An antibody Fv against an archaeal HEPN domain

The binder covers a helical face and neighbouring loops of a HEPN domain-containing protein from a Euryarchaeota archaeon, a surface that mixes hydrophobic patches with charged side chains. Every structure and outcome here is a model's prediction, plausible but untested by experiment.

Target sequence: MAIRPETKVWWGQAQRDFAIARLTHGERAYDAAVFFCEQASQKALKALILHRTAKMPPRIHNLPELGRLVGVPAKLSRFLAELQPHYIRTRYPDAAGAVTNKIYDGRLSLHFQRGTEKVLDWVRSRLR

Starting binder: VH: EVQLVESGGGLVQPGGSLRLSCAASGFPILIYTIHWVRQAPGKGLEWVASINLAFGGTYYADSVKGRFTISADTSKNTAYLQMNSLRAEDTAVYYCARRLMGFGSIPTKNIFYWGQGTLVTVSS VL: DIQMTQSPSSLSASVGDRVTITCRASQDIYNWLAWYQQKPGKAPKLLIYSYDKLQSGVPSRFSGSRSGTDFTLTISSLQPEDFATYYCQQHHGGTDTLTFGQGTKVEIK

The predicted pose of the binder on its target:
Amino acid sequence: MAIRPETKVWWGQAQRDFAIARLTHGERAYDAAVFFCEQASQKALKALILHRTAKMPPRIHNLPELGRLVGVPAKLSRFLAELQPHYIRTRYPDAAGAVTNKIYDGRLSLHFQRGTEKVLDWVRSRLR
Amino acid sequence: EVQLVESGGGLVQPGGSLRLSCAASGFPILIYTIHWVRQAPGKGLEWVASINLAFGGTYYADSVKGRFTISADTSKNTAYLQMNSLRAEDTAVYYCARRLMGFGSIPTKNIFYWGQGTLVTVSS
Amino acid sequence: DIQMTQSPSSLSASVGDRVTITCRASQDIYNWLAWYQQKPGKAPKLLIYSYDKLQSGVPSRFSGSRSGTDFTLTISSLQPEDFATYYCQQHHGGTDTLTFGQGTKVEIK
Repeated sequence: MAIRPETKVWWGQAQRDFAIARLTHGERAYDAAVFFCEQASQKALKALILHRTAKMPPRIHNLPELGRLVGVPAKLSRFLAELQPHYIRTRYPDAAGAVTNKIYDGRLSLHFQRGTEKVLDWVRSRLR
Repeated sequence: EVQLVESGGGLVQPGGSLRLSCAASGFPILIYTIHWVRQAPGKGLEWVASINLAFGGTYYADSVKGRFTISADTSKNTAYLQMNSLRAEDTAVYYCARRLMGFGSIPTKNIFYWGQGTLVTVSS
Repeated sequence: DIQMTQSPSSLSASVGDRVTITCRASQDIYNWLAWYQQKPGKAPKLLIYSYDKLQSGVPSRFSGSRSGTDFTLTISSLQPEDFATYYCQQHHGGTDTLTFGQGTKVEIK
């Protein structure tokens, strides 16, 4: 099954965001690393929606909903629910700037990276 | 180690153009915001422009909007400042600086780093 | 635009003095303020980021504090190497723009 050019763009951006998550983790920017885990997961799921429907992905930011639309396994659905709150938390760091230093550490960043890698691996298998 | 090396400065007439380069080594520019900051002789620091490659944003001070363009090439790990319609008041040392991307990141020793600067003189 | 009003523009002090420099932001910038030291002919050196975090290698005599939109750099006991110009700089995380205070020149009395 050929992958459409539009799907390749979304999937490529998902992979780019995950690479950024690993790079920022290496520099101890753990809030940025988690942000890019959320972005990579979102874009990977949207790439799969586009792949299956041939239509532009919905303007949805809810990771569990995107996961339901593509039928992720229950374990990945629970991971997406765990990751979802960090979309808002990392996007709106104003008064929470000092709080993000207390919330995000290397263990949490690695946890989300491992789960995000599994999401990307699952999506990759479905793009073939 | 970490280096930012500015180049491309020099003497130019009013109305002329110059292109500054900021060659980065020891880190990937992709995960940093790169800034150009200038300092006119005997004056304070003035932010000029910024680029955030991860988000694709470019930002300019009002004093340079429409005349200056910031860009970057990740394959060369280099940022650029294209300066057009130069004026005498653009005479300054131009510094390239980086800030680690992150909204409230845990401090590291390399969050901010500045290059040595390159002199731009706009004079008849 | 966020404006940073830094004061004083200059001060004279002796070795051992306690020195205080202030910056006021025109709007709430939360914790996103940095302090720099600059000596003639050199690039600025980061002293403090996120208003009160010391950069690696910066002596503990430097400290930062905040009250609302008023930020303070304190040098508890001035040393000969501290005679320089100091700048505050906002780096609000919602934008990738910067604004600098006008600078404070600390001179030998």

Numbering is sequential along each chain. At the start, heavy CDR-H1 lies against target Ile20 through Glu27, CDR-H2 meets Arg16, Phe35 and Phe36, and CDR-H3 hydrogen-bonds to Asp31. The light chain reaches target Asp94 and Ala95.

1. Note on heavy G57E with light W32Y: predicted affinity improves. Heavy Gly57 has no steady contact, whereas glutamate brings a complementary charge to the edge of target Arg91. Light Trp32 grazes target Pro93, Asp94 and Gly97, and the smaller tyrosine grazes only Pro93. Heavy Pro107 also settles against target Arg28. Charge pairing may help, though neither swap is tested alone. This design becomes the current lead.

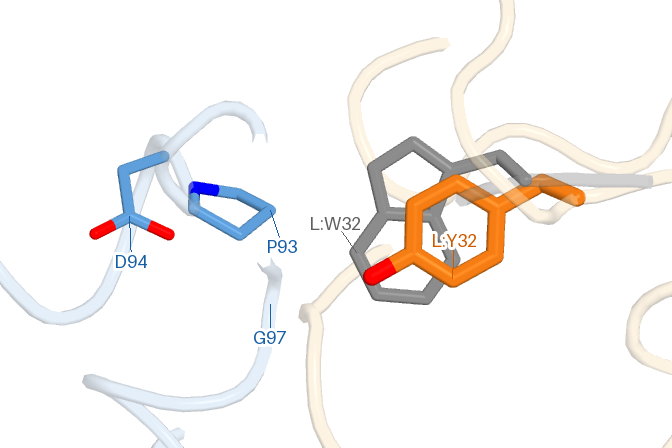
Light W32Y near target Pro93, Asp94 and Gly97, with the old side chain gray, the new one orange and target residues blue. The close-ups each come from a single predicted structure, whose polar contacts are dashed; the text follows the consensus of the predictions, so the two can differ.

2. With heavy I106S and P107H plus light H92Y and G94S, predicted binding improves. Heavy 107 moves from target Arg28 to pack against target Tyr92 and Pro93. Light 92, without a steady contact in the current lead, now rests on Pro93 too. Light Ser94 brushes target Tyr92, and heavy 106 remains out of contact. Aromatic rings pack well against proline, a plausible source of the gain. All four swaps carry forward into the current lead.

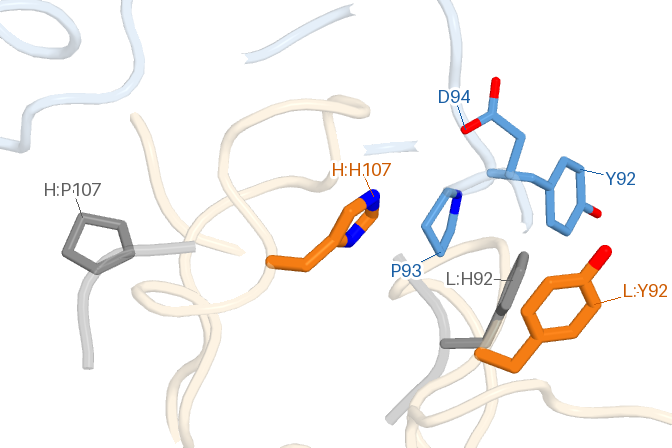
Heavy P107H and light H92Y near target Tyr92, Pro93 and Asp94, with the old binder laid onto the new pose.

3. Introducing heavy L30Y, F55N and F103L with light S94Y sharply decreases predicted affinity. The model cannot place this variant with confidence. In the current lead, heavy Leu30 packs on target Ile20, heavy Phe55 and Phe103 both cover target Phe35, Phe36 and Arg89, and light Ser94 is peripheral. Removing both rings may dismantle a hydrophobic core.

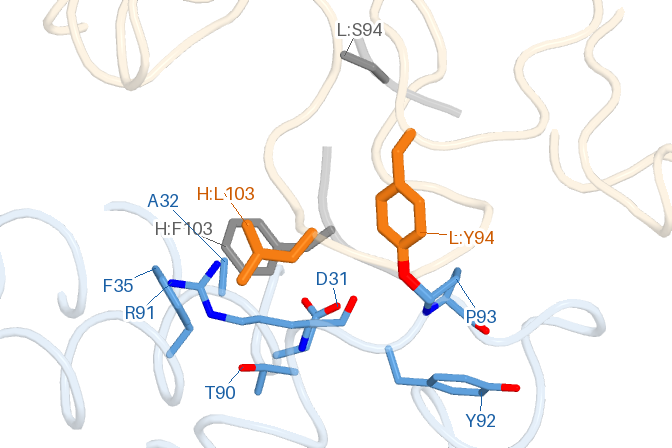
Heavy F103L and light S94Y with target Asp31, Phe35, Tyr92 and Pro93.

4. Consider heavy F55W with F103I, which is predicted to make binding much worse. Heavy Trp55 keeps target Phe36 and Arg89 but loses Phe35. Heavy Ile103 leaves the patch around Ala32 and Phe35 for target Thr90 and Pro93. Heavy Ala54 loses its backbone hydrogen bond to target Arg16, and a new salt bridge from heavy Lys109 to target Glu27 does not compensate. Shape seems to matter here beyond hydrophobicity.

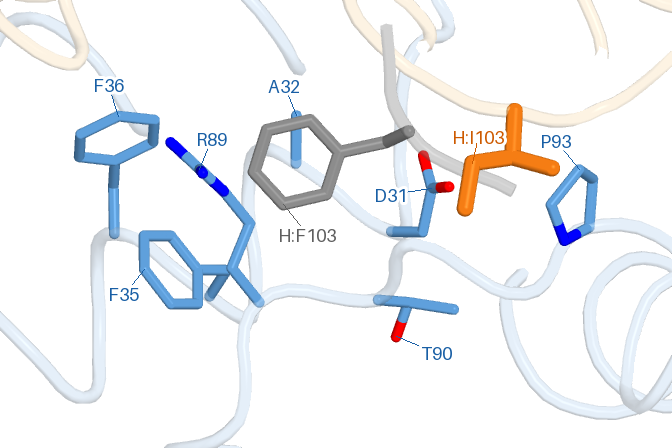
Heavy F103I with target Phe35, Phe36, Thr90 and Pro93.

5. When you put heavy Y32E, S105Y and S106V and light Y92W into the binder, predicted affinity falls steeply. No reliable pose emerges. Heavy Tyr32 normally hydrogen-bonds to target Glu27, which could repel a glutamate. Heavy Ser105 holds target Asp31 through backbone and side chain, an arrangement tyrosine is probably too long to copy. Light Tyr92's packing on target Pro93 is also at stake, while heavy Ser106 has no steady contact to lose.

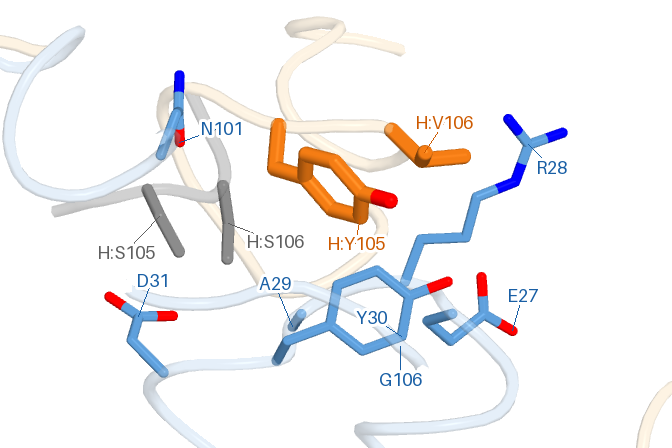
Heavy S105Y and S106V near target Glu27, Ala29 and Asp31, with the variant laid onto the earlier design's pose.

6. If heavy E57D and light Y92T are engineered into this binder, the target is expected to find it a far looser partner. In the current lead, heavy Glu57 forms salt bridges with target Arg89 and Arg91, but the shorter aspartate reaches only Arg91. Light Thr92 still touches target Pro93, yet heavy His107 slips off it and heavy Ser105 releases target Asp31. Lost reach, lost ring surface or both could be responsible.

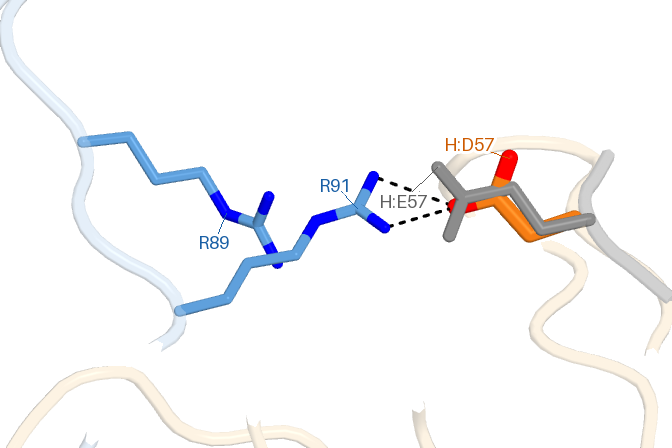
Heavy E57D with target Arg89 and Arg91.

7. Note on heavy L30Q with L100I: predicted affinity weakens greatly. The variant has no dependable pose. Glutamine puts a polar group where heavy Leu30 meets target Ile20, and isoleucine branches closer to the backbone where heavy Leu100 lies against target Glu27. Either could disturb the fit, but the cause is unresolved.

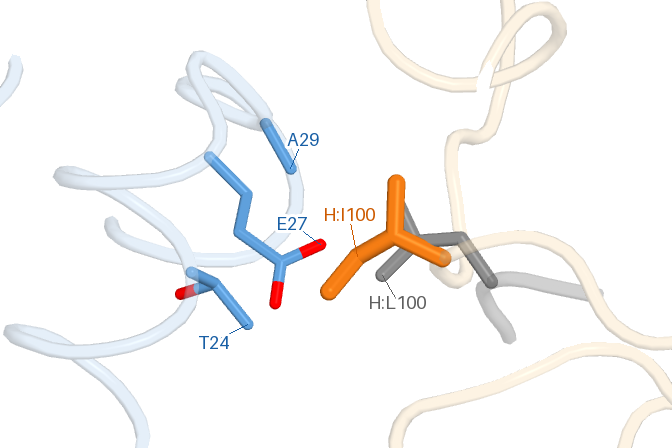
Heavy L100I with target Thr24, Glu27 and Ala29.

8. With heavy P28L and light Y92M, modelled binding weakens. Heavy Leu28 packs on target Leu23 as proline does, while light Met92 shifts from target Pro93 to target Tyr92. Heavy Phe103 loses target Ala32 and Phe35 as it gains Thr90, suggesting that peripheral swaps can unsettle the central packing.

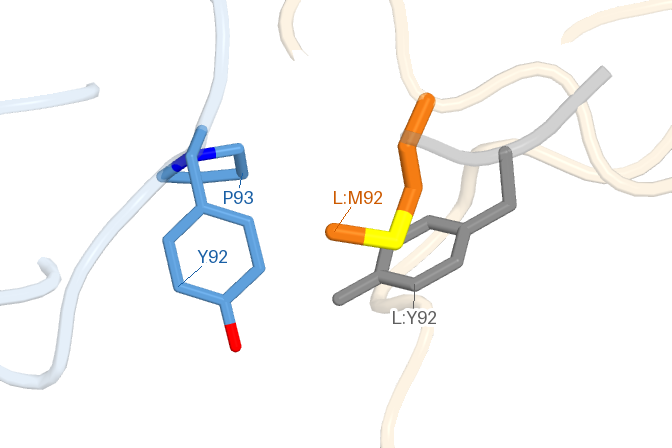
Light Y92M with target Tyr92 and Pro93.

9. Introducing heavy P28F, E57Y, F103S and H107S greatly decreases predicted affinity. The pose shifts. Heavy Phe28 keeps target Leu23, but heavy Tyr57 gives up the arginine salt bridges and heavy Ser107 loses target Tyr92 and Pro93. Heavy Ser103 hydrogen-bonds to target Asp31 and the Thr90 backbone, which apparently cannot offset so much lost packing and charge pairing.

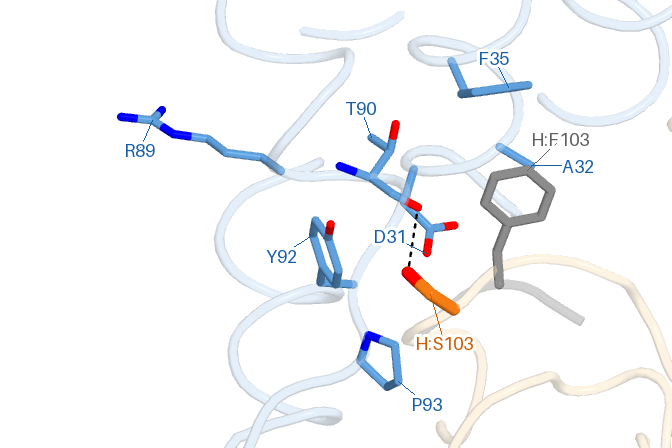
Heavy F103S with target Asp31, Phe35, Arg89 and Thr90.

10. Consider heavy E57R and H107L with light Y30I and Y32S, which are expected to worsen binding severely. Heavy Arg57 makes no steady contact, perhaps because target Arg89 and Arg91 repel it. Heavy Leu107 and light Ser32 both lose target Pro93, although light Ile30 retains target Ala95. The pose shifts, and heavy Phe55 and Phe103 come away from Arg89.

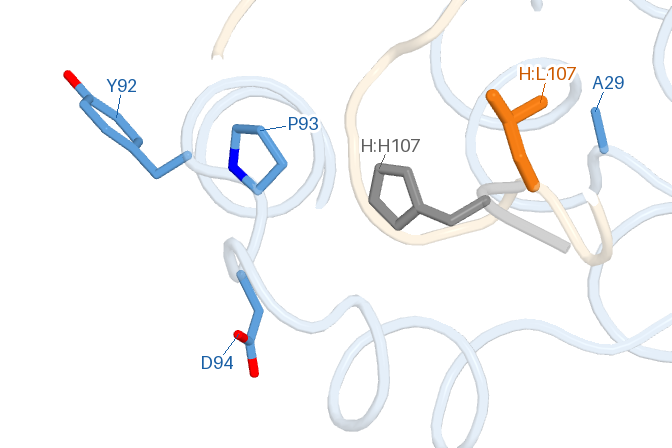
Heavy H107L with target Ala29, Tyr92, Pro93 and Asp94.

11. When you put heavy N52S and G104D into the binder, computed affinity drops sharply. The model finds no convincing placement. Heavy Asn52 only skims target Arg89, whereas the backbone of heavy Gly104 hydrogen-bonds to target Asp31. Aspartate adds bulk and a like charge there, making it the likelier cause.

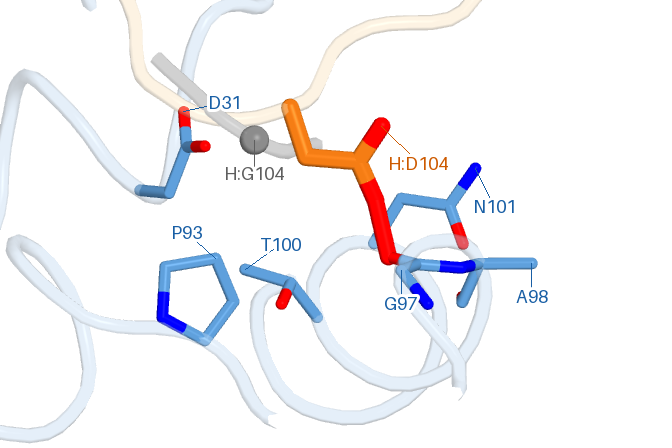
Heavy G104D with target Asp31, Pro93, Thr100 and Asn101.

12. If heavy L30N, F55E and G104L and light D96E are engineered in, the target is predicted to find the binder a much looser partner. The pose is again uncertain. Polar residues replace heavy Leu30 and Phe55 against hydrophobic surfaces, and heavy Leu104 may crowd the approach to target Asp31. Light Asp96 forms a salt bridge with target Arg91, and whether glutamate could keep it is unknown.

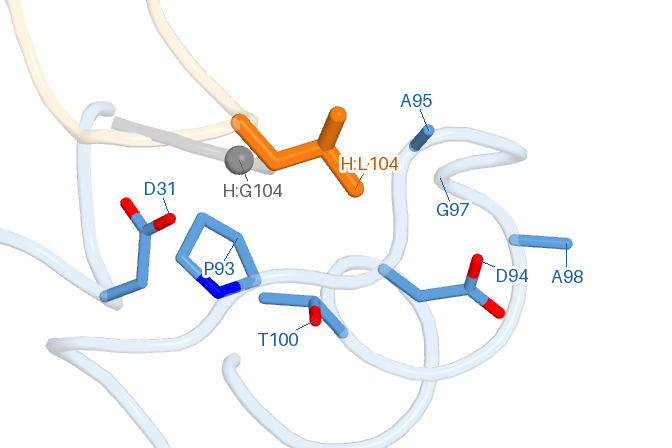
Heavy G104L with target Asp31, Pro93 and Thr100.

13. Note on heavy L53T with S106T: predicted affinity stays about the same. Heavy 53 hydrogen-bonds to target Arg16 through its backbone, which probably explains why threonine serves as well as leucine. Heavy 106 goes from no steady contact to just brushing target Ala29. The current lead is retained.

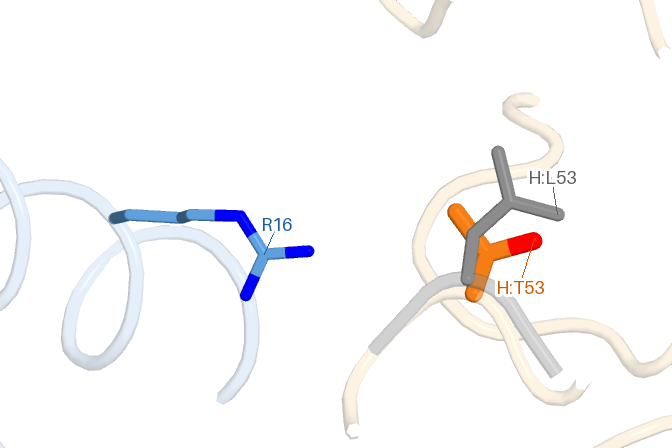
Heavy L53T with target Arg16.

14. With heavy L30M, G102Y and G104Y plus light Y30L, predicted binding weakens greatly. Heavy Met30 keeps target Ile20. Heavy 102 trades slight contact with target Thr90 and Arg91 for packing on Pro93, and heavy Tyr104 keeps the Asp31 backbone bond while adding Thr90, Ala96 and Thr100. However, heavy His107 loses Pro93, heavy Phe103 loses Arg89, and light Leu30 leaves target Ala95 to graze Asp94. The added bulk may displace better contacts than it makes.

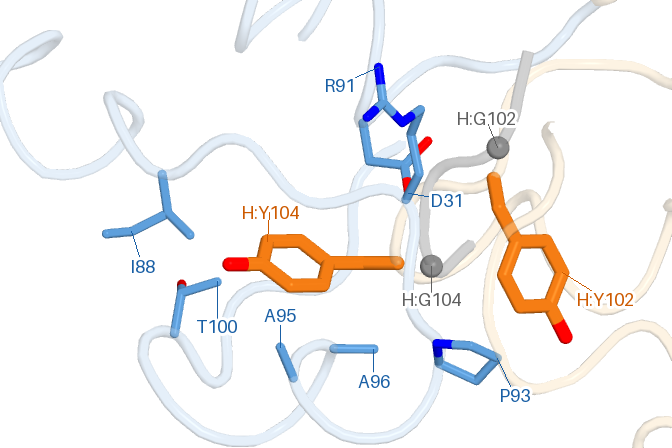
Heavy G104Y and G102Y with target Asp31, Arg91, Pro93 and Thr100.

The best design is that of trial 2, carrying heavy G57E, I106S and P107H and light W32Y, H92Y and G94S. It is predicted to bind far better than the start, with a confidently modelled interface.

Final binder: VH: EVQLVESGGGLVQPGGSLRLSCAASGFPILIYTIHWVRQAPGKGLEWVASINLAFGETYYADSVKGRFTISADTSKNTAYLQMNSLRAEDTAVYYCARRLMGFGSSHTKNIFYWGQGTLVTVSS VL: DIQMTQSPSSLSASVGDRVTITCRASQDIYNYLAWYQQKPGKAPKLLIYSYDKLQSGVPSRFSGSRSGTDFTLTISSLQPEDFATYYCQQHYGSTDTLTFGQGTKVEIK

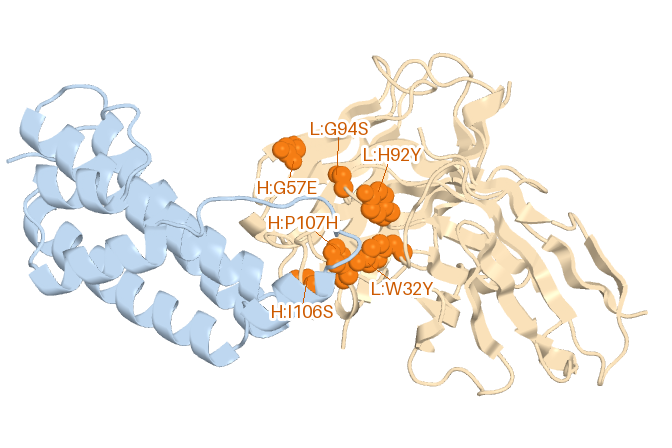
The final complex, target pale blue and binder pale orange, with side chains that differ from the start as orange spheres.

The predictions favor phenylalanines at heavy 55 and 103 over target Phe35 and Phe36, and rings at heavy 107 and light 32 and 92 around target Pro93. Target Arg89 and Arg91 suit the charge and reach of heavy Glu57, with light Asp96 also pairing with Arg91. Target Asp31 suits small heavy Gly104 and Ser105. Along the helix, heavy Leu30 and Ile31 cover target Ile20, while heavy Tyr32 and Leu100 meet Glu27. Heavy 53 and 106 appear to tolerate threonine. The predictions argue against reshaping the central phenylalanines, enlarging the CDR-H3 glycines, stripping rings from around Pro93, or placing like charges opposite the target's. Because every trial combines swaps, each preference for a single position remains an inference.